# Antibody recognition of bovine mitochondrial acyl carrier protein

The target was the carrier domain of mitochondrial acyl carrier protein from Bos taurus.

Target sequence: EGIKDRVLYVLKLYDKIDPEKLSVNSHFMKDLGLDSLDQVEIIMAMEDEFGFEIPDIDAEKLMCPQEIVDYIADKK

Starting antibody Fv, numbered sequentially along each chain: VH: QVQLVQSGAEVKKPGASVKVSCKAFGYTRTYYVIHWVRQAPGQGLEWVGWILIRDGTTNYAQKFQGRVTMTRDTSISTAYMELSRLRSDDTAVYYCARLLYLGKYSTIWGQGTMVTVSS VL: DIQMTQSPSSVSASVGDRVTIACRASESVSIRLNWYQQRPGKAPQLLIYAASNLASGVPSRFSGSGSGTDFTLTINSLQPEDFATYYCQQDRHSPYTFGGGTKLEIK

Modelled complex:
Amino acid sequence: EGIKDRVLYVLKLYDKIDPEKLSVNSHFMKDLGLDSLDQVEIIMAMEDEFGFEIPDIDAEKLMCPQEIVDYIADKK
Amino acid sequence: QVQLVQSGAEVKKPGASVKVSCKAFGYTRTYYVIHWVRQAPGQGLEWVGWILIRDGTTNYAQKFQGRVTMTRDTSISTAYMELSRLRSDDTAVYYCARLLYLGKYSTIWGQGTMVTVSS
Amino acid sequence: DIQMTQSPSSVSASVGDRVTIACRASESVSIRLNWYQQRPGKAPQLLIYAASNLASGVPSRFSGSGSGTDFTLTINSLQPEDFATYYCQQDRHSPYTFGGGTKLEIK
Repeated sequence: EGIKDRVLYVLKLYDKIDPEKLSVNSHFMKDLGLDSLDQVEIIMAMEDEFGFEIPDIDAEKLMCPQEIVDYIADKK
Repeated sequence: QVQLVQSGAEVKKPGASVKVSCKAFGYTRTYYVIHWVRQAPGQGLEWVGWILIRDGTTNYAQKFQGRVTMTRDTSISTAYMELSRLRSDDTAVYYCARLLYLGKYSTIWGQGTMVTVSS
Repeated sequence: DIQMTQSPSSVSASVGDRVTIACRASESVSIRLNWYQQRPGKAPQLLIYAASNLASGVPSRFSGSGSGTDFTLTINSLQPEDFATYYCQQDRHSPYTFGGGTKLEIK
């Protein structure tokens, strides 16, 4: 119900992402031109939005909005 | 409560290498980046590069490419910066730092390591 | 590389004064501009992140503004502990370059 909208909201506010290129399947590195530091920053922003810590082993695997949505939905 | 503690001061001759350590206390995650920043005596801050602790991915300023190597040992929560083929203008205090995006999380700096390169 | 130009390089001011420090980037860094305070012999400490947001524990007399290429740090009602060197840094594009610094001295 709102997880996808909240994930996309966070990403639309991320200043290094061109909102015109953002879709649920946009790969952070390959499609959006971000680097590993940017991905760490995105995960931290998601932790703040949803109010819980994402374990390191899980966090490193989340490379597009849909993967983040699925992860959060599975943890609720 | 998070603290970065660096290795002690070093004196080196031109052409040698130096390896500075940066140990994290009070932080158990490996999903973070350590930046290295140096400051020559009486000069400003100069960014050297970063290393992602989890997987060892690095990003170096072009000026240091080919001379700097950043590594880590996650079992002892320690990051390293090695600078080779030292010159006198590499004399500086070298800082490690955890610099967080959007600043809401605290930034943490090590105490600095003086590296002196003299003949 | 993005060059960061700070001005002035030094300022003499009195307690209670208002001080403004400028930072200009050679190309747009959006809001990715941080300000650091460094006391002699100490590591830098973050004051302002993302152009205008105060870091935790920083007094409200500090403020930042700007976006794109032109940024300003303002210190209202200068206090004795504010005499230090101030650096801007962009973190939009690697390498994450610093400005040359502004030394704030008491007069």

All structures and outcomes here were predicted computationally, and none was checked by experiment.

## Heavy-chain loops near target Ala45 and Glu60

The first trial changed heavy-chain leucine 102 to tyrosine, and the antibody ended up with better predicted binding. In CDR-H3, leucine had made no lasting contact, whereas tyrosine rested against target Ala45. The longer aromatic side chain probably reached surface that leucine could not. Heavy-chain Tyr101 lost its packing against target Glu41, and heavy-chain Tyr105 its hydrogen bond to target Asp48, but the mutation entered the working design.

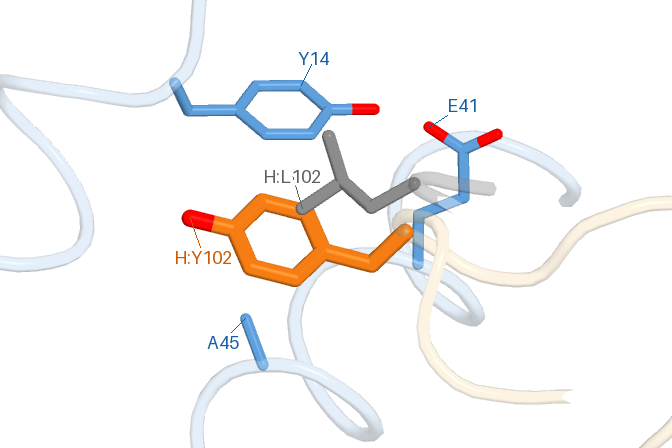
Heavy-chain leucine 102 (gray) to tyrosine (orange), with target Tyr14, Glu41 and Ala45 (blue). Each close-up shows one of several predicted models, with close polar atoms joined by dashes; the text counts only contacts that most of the models share.

The next trial evaluated heavy-chain threonine 30 to leucine with heavy-chain arginine 54 to tryptophan, and modelled binding was far stronger than in the working design. Leu30 in CDR-H1 kept the backbone hydrogen bond to target Asp56 but lacked threonine's side-chain bond. In CDR-H2, Trp54 lay against target Asp56, Ile57 and Glu60, as arginine had, and replaced the Glu60 salt bridge with a hydrogen bond. Both mutations were carried forward, their separate contributions unresolved by this trial.

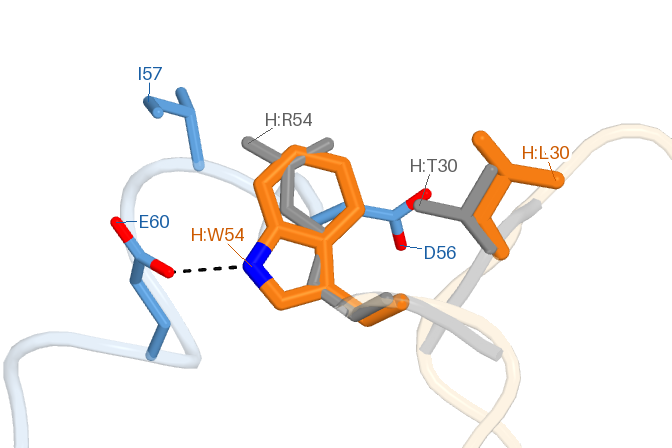
Heavy-chain arginine 54 to tryptophan and threonine 30 to leucine, with target Asp56, Ile57 and Glu60.

Set against the new working design, returning heavy-chain tryptophan 54 to arginine gave a far worse prediction. The salt bridge to target Glu60 came back, but the packing across Asp56, Ile57 and Glu60 disappeared. With heavy-chain Leu30 held constant, a broad indole ring seemed worth more here than a complementary charge, and tryptophan stayed.

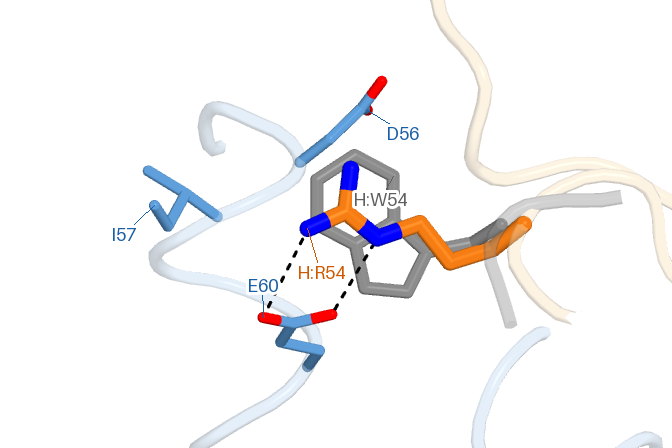
Heavy-chain tryptophan 54 to arginine, with target Asp56, Ile57 and Glu60.

## Along the target helix from Ser36 to Asp48

Heavy-chain histidine 35 to tyrosine, together with heavy-chain threonine 57 to aspartate, loosened the predicted hold on the target. Tyr35 in CDR-H1 packed against target Leu37, and Asp57 in CDR-H2 hydrogen-bonded to target Ser36, where the original residues had only grazed these partners. The added contacts did not explain the decline, and neither mutation was kept.

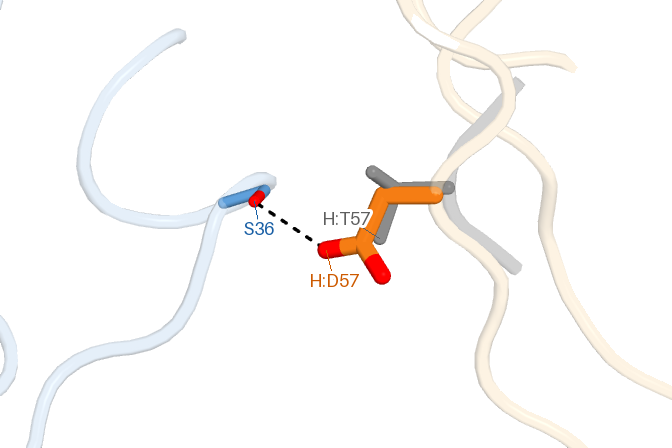
Heavy-chain threonine 57 to aspartate, beside target Ser36.

As for heavy-chain tyrosine 105 to serine, computed binding ended up far worse. The CDR-H3 tyrosine had covered target Met44 and hydrogen-bonded to Glu47; serine bonded instead to target Asp48, through backbone and side chain. Some packing appeared elsewhere, while heavy-chain Arg29 lost its salt bridge to target Glu53. New polar bonds apparently could not replace a ring lying on methionine, so tyrosine was retained.

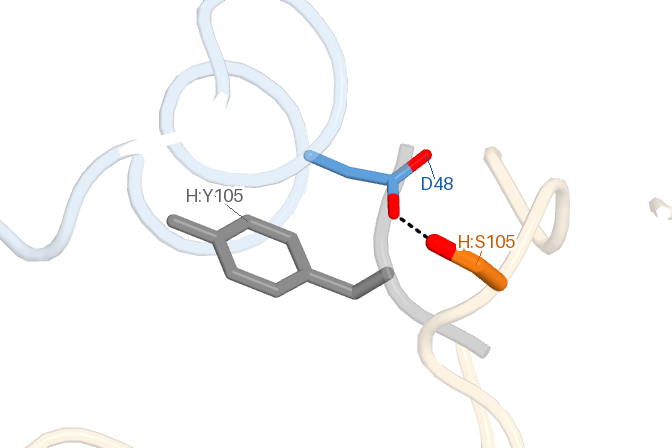
Heavy-chain tyrosine 105 to serine near target Asp48, with the old binder laid onto the new pose.

Heavy-chain tyrosine 31 to phenylalanine was evaluated with light-chain arginine 92 to phenylalanine, and the variant was predicted to bind more weakly than the working design. Phe31 in CDR-H1 kept the ring's broad packing and added target Ile43, but had no hydroxyl to bond with Gln39. Phe92 in CDR-L3 still lay against target Lys16 and gained a backbone hydrogen bond to it. The missing hydroxyl was a plausible cost, though neither mutation was tested alone. Both were dropped.

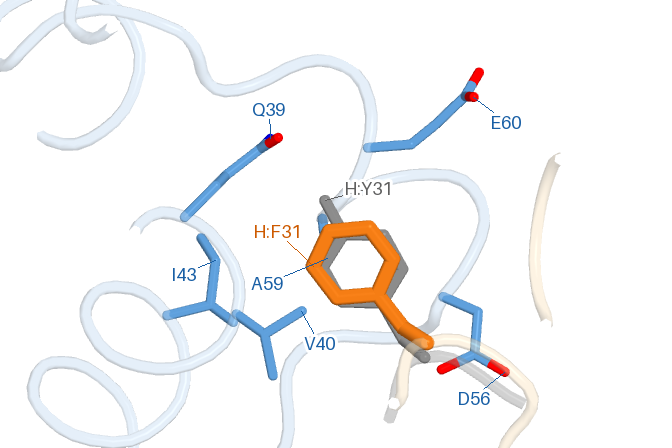
Heavy-chain tyrosine 31 to phenylalanine, with target Gln39, Val40, Ile43, Asp56, Ala59 and Glu60.

Compared with the working design, heavy-chain histidine 35 to phenylalanine was predicted to be far worse and was rejected. Histidine had only brushed target Leu37, and phenylalanine found no steady partner. Contacts changed in CDR-H3, where Tyr101 gained target Met44 and Asp48, Tyr102 left target Ala45, and Tyr105 lost its bond to target Glu47. Since both larger rings tried at position 35 accompanied a decline, histidine may have helped to seat that loop.

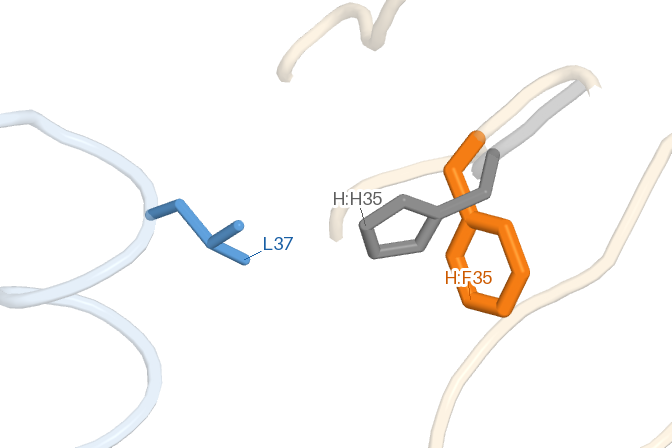
Heavy-chain histidine 35 to phenylalanine, near target Leu37.

## The acidic surface around target Glu41, Glu47 and Asp48

Put simply, heavy-chain tyrosine 101 to lysine made the modelled antibody stick far less tightly. This CDR-H3 tyrosine had only skimmed target Glu41, whereas lysine formed a salt bridge with it and packed against it and Tyr14. Elsewhere, however, heavy-chain Arg29 lost its bridge to target Glu53, and heavy-chain Tyr31 and Trp54 lost packing against target Asp56 and Ile57, respectively. Those losses may have outweighed the new ion pair, and the mutation was discarded.

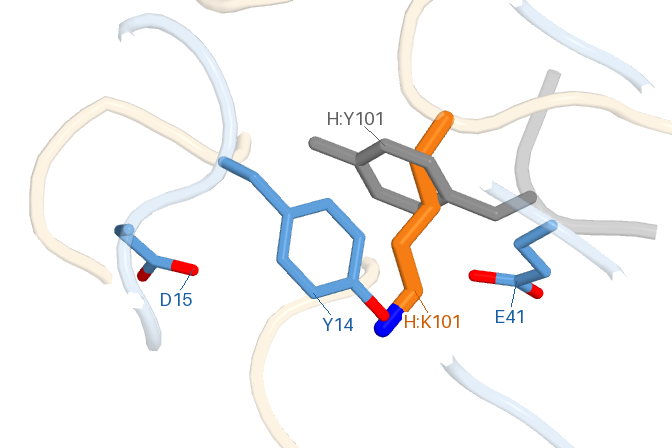
Heavy-chain tyrosine 101 to lysine, with target Tyr14, Asp15 and Glu41.

With heavy-chain arginine 29 changed to glycine, expected binding ended up far worse. From CDR-H1, arginine had formed salt bridges with target Glu47, Glu53 and Asp56 and a hydrogen bond to the backbone of Ile54. Glycine scarcely reached target Asp56. A long side chain with a positive charge and several hydrogen-bond donors appeared well matched to this cluster of carboxylates, and arginine remained.

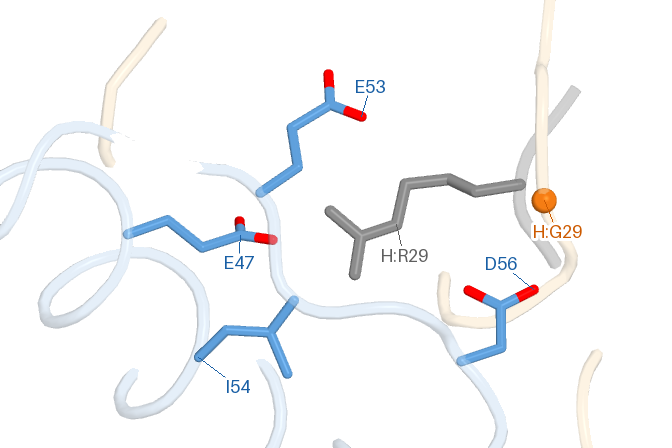
Heavy-chain arginine 29 to glycine, with target Glu47, Glu53, Ile54 and Asp56.

When heavy-chain lysine 104 to arginine was evaluated, predicted binding was about as strong as in the working design. Lysine in CDR-H3 had made glancing contact with target Asp48, and arginine did little more at Glu47, Asp48 and Phe52. Keeping the charge at a loosely engaged position probably changed little. The working design kept lysine.

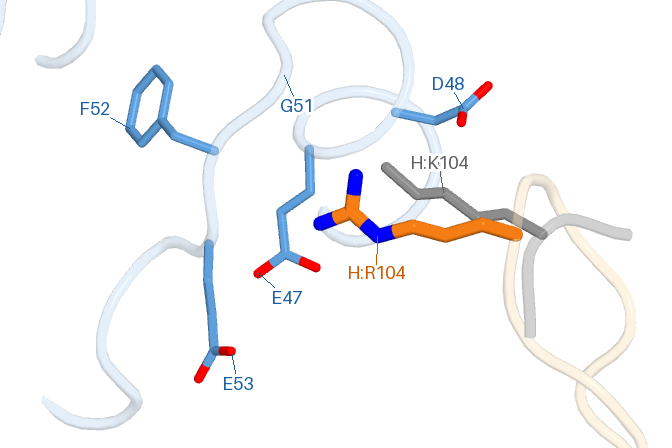
Heavy-chain lysine 104 to arginine, with target Glu47, Asp48, Gly51, Phe52 and Glu53.

## Both chains at target Leu37 and the Asp15 loop

Relative to the working design, heavy-chain valine 33 to leucine plus light-chain arginine 92 to serine gave worse computed binding. Leu33 in CDR-H1 kept valine's contact with target Leu37 and added Glu41, while Ser92 exchanged packing against target Lys16 for a hydrogen bond to Asp15. The pose shifted, bringing heavy-chain Tyr27 onto target Glu47 and Glu53 but costing heavy-chain Arg29 and Trp54 some of their contacts. Either mutation could have driven the movement, and neither was adopted.

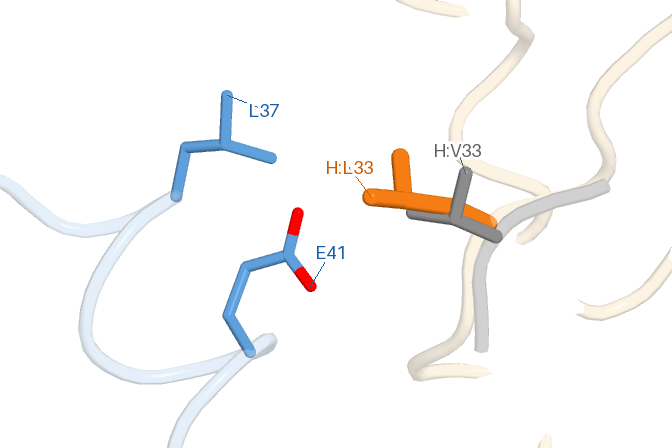
Heavy-chain valine 33 to leucine near target Leu37 and Glu41, with the old binder laid onto the new pose.

Heavy-chain threonine 57 to serine, combined with light-chain arginine 32 to tyrosine, made the predicted grip far looser. Serine, like threonine, hardly met target Ser36. In CDR-L1, Tyr32 stayed against target Asp15 and hydrogen-bonded to its backbone, but arginine's salt bridges to Asp15 and Glu41 were gone. That loss seemed the likelier cause, even though it also removed a like charge from beside target Lys16. The pair was set aside.

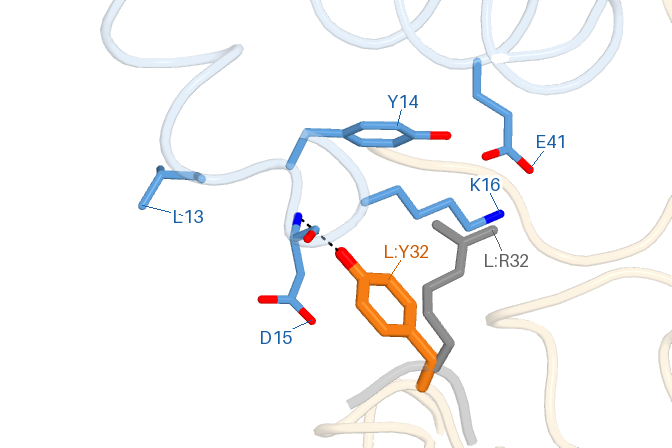
Light-chain arginine 32 to tyrosine, with target Leu13, Tyr14, Asp15, Lys16 and Glu41.

## CDR-H1, CDR-H2 and CDR-L3 across the target helices

As for heavy-chain tryptophan 54 to leucine, the antibody was predicted to bind worse. Leucine still packed against target Glu60, but could not hydrogen-bond to it and no longer covered Asp56 or Ile57. Together with the arginine result, this suggested that the site rewarded the indole's breadth and donor group over either hydrophobicity or charge alone. Tryptophan was retained.

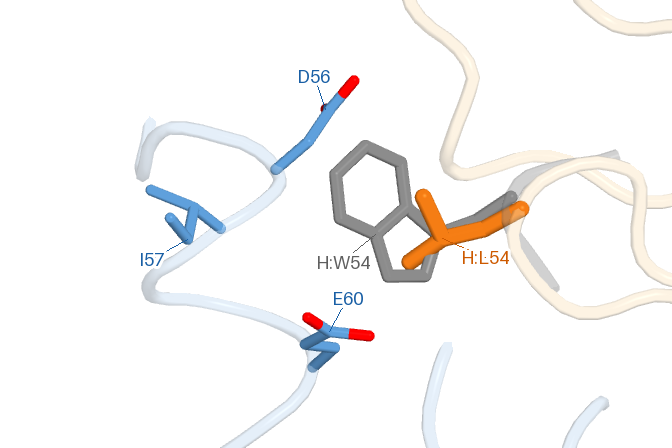
Heavy-chain tryptophan 54 to leucine, with target Asp56, Ile57 and Glu60.

A trial of heavy-chain tyrosine 32 to leucine gave far weaker modelled binding than the working design, and the mutation was rejected. This CDR-H1 tyrosine had only grazed target Val40, and leucine made no persistent contact. Yet neighbouring heavy-chain Tyr31 lost packing against target Gln39 and Glu60, and heavy-chain Trp54 left target Ile57. The ring may therefore have supported the residues that engaged the target directly.

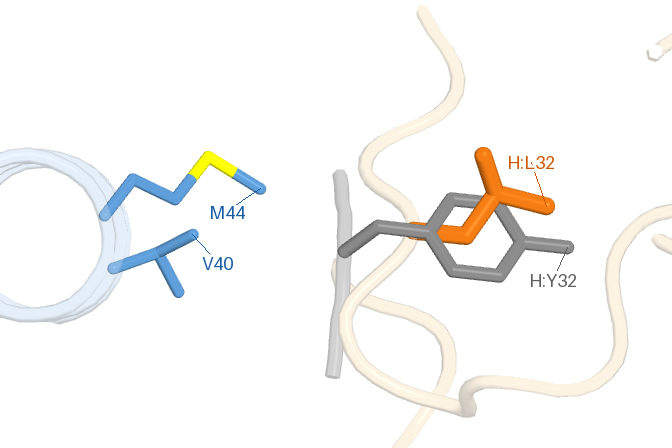
Heavy-chain tyrosine 32 to leucine, near target Val40 and Met44.

Against the working design, heavy-chain arginine 29 to lysine with light-chain tyrosine 96 to asparagine came out far worse in the prediction. Lysine kept the salt bridge to target Glu47 and the bond to the Ile54 backbone, but merely packed against Glu53 and Asp56. Asn96 in CDR-L3 lost tyrosine's contact with target Leu37, and the pose shifted. Lysine's compact ammonium group seemed unable to span the acidic cluster, although its share of the decline could not be separated from that of the lost ring. Neither mutation was kept.

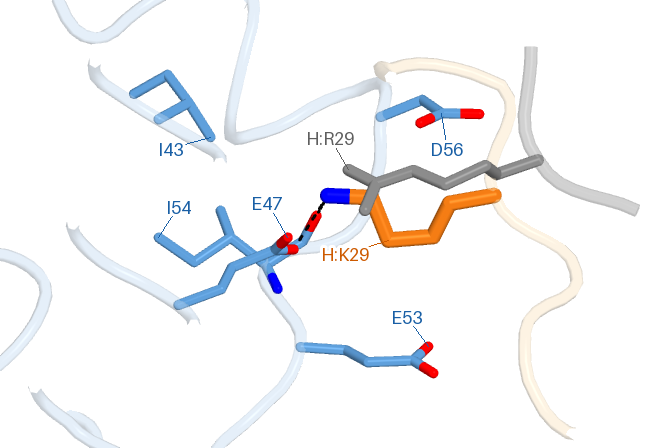
Heavy-chain arginine 29 to lysine, with target Ile43, Glu47, Glu53, Ile54 and Asp56.

With heavy-chain valine 33 to leucine and heavy-chain threonine 57 to glutamate, predicted binding ended up worse. Leucine added target Val40 to the existing Leu37 contact, and glutamate turned a faint touch on target Ser36 into a hydrogen bond. These contacts did not account for the result. Extra bulk at position 33 or extra negative charge facing an acidic target would each have fitted the earlier paired trials, but neither was isolated. Both mutations were left out.

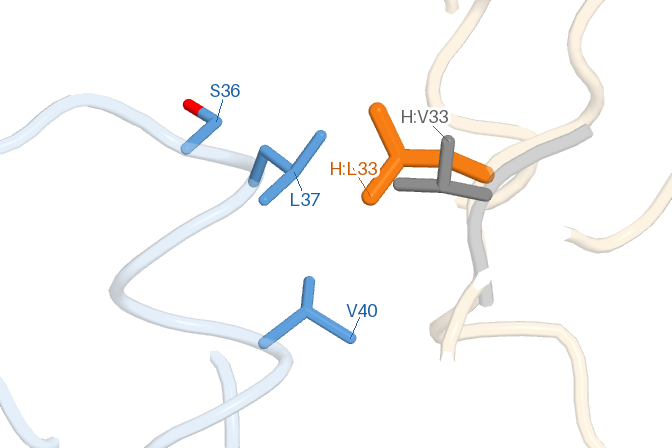
Heavy-chain valine 33 to leucine, with target Ser36, Leu37 and Val40.

## The interface as a whole

The best design carried three heavy-chain mutations: threonine 30 to leucine, arginine 54 to tryptophan and leucine 102 to tyrosine. It was predicted to bind far better than the starting antibody, with a confidently modelled interface.

Final design: VH: QVQLVQSGAEVKKPGASVKVSCKAFGYTRLYYVIHWVRQAPGQGLEWVGWILIWDGTTNYAQKFQGRVTMTRDTSISTAYMELSRLRSDDTAVYYCARLLYYGKYSTIWGQGTMVTVSS VL: DIQMTQSPSSVSASVGDRVTIACRASESVSIRLNWYQQRPGKAPQLLIYAASNLASGVPSRFSGSGSGTDFTLTINSLQPEDFATYYCQQDRHSPYTFGGGTKLEIK

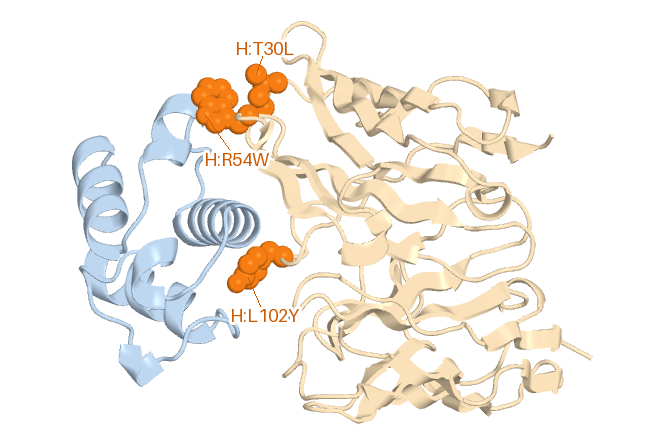
The final complex, with the target pale blue, the binder pale orange and the side chains that differ from the start as orange spheres.

The predictions favored arginine where it could bridge several carboxylates: heavy-chain Arg29 at target Glu47, Glu53 and Asp56 and, on the evidence of a paired trial, light-chain Arg32 at target Asp15 and Glu41. Along the helices they favored aromatic side chains with polar groups. These were heavy-chain Trp54 over target Asp56, Ile57 and Glu60; heavy-chain Tyr102 over target Tyr14, Glu41 and Ala45; heavy-chain Tyr105 at target Met44 and Glu47; and probably heavy-chain Tyr31 at target Gln39. Heavy-chain Val33 and Trp50 and light-chain Tyr96 gave target Leu37 a hydrophobic setting.

The predictions also favored keeping heavy-chain Tyr32, His35 and Tyr101 despite their scant direct contact, whereas heavy-chain position 104 accepted either lysine or arginine. They argued against replacing the contacting rings with smaller side chains and, less certainly, against leucine at heavy-chain position 33 or an acid at 57. A new salt bridge or hydrogen bond was a poor predicted trade when it came at the expense of established aromatic packing.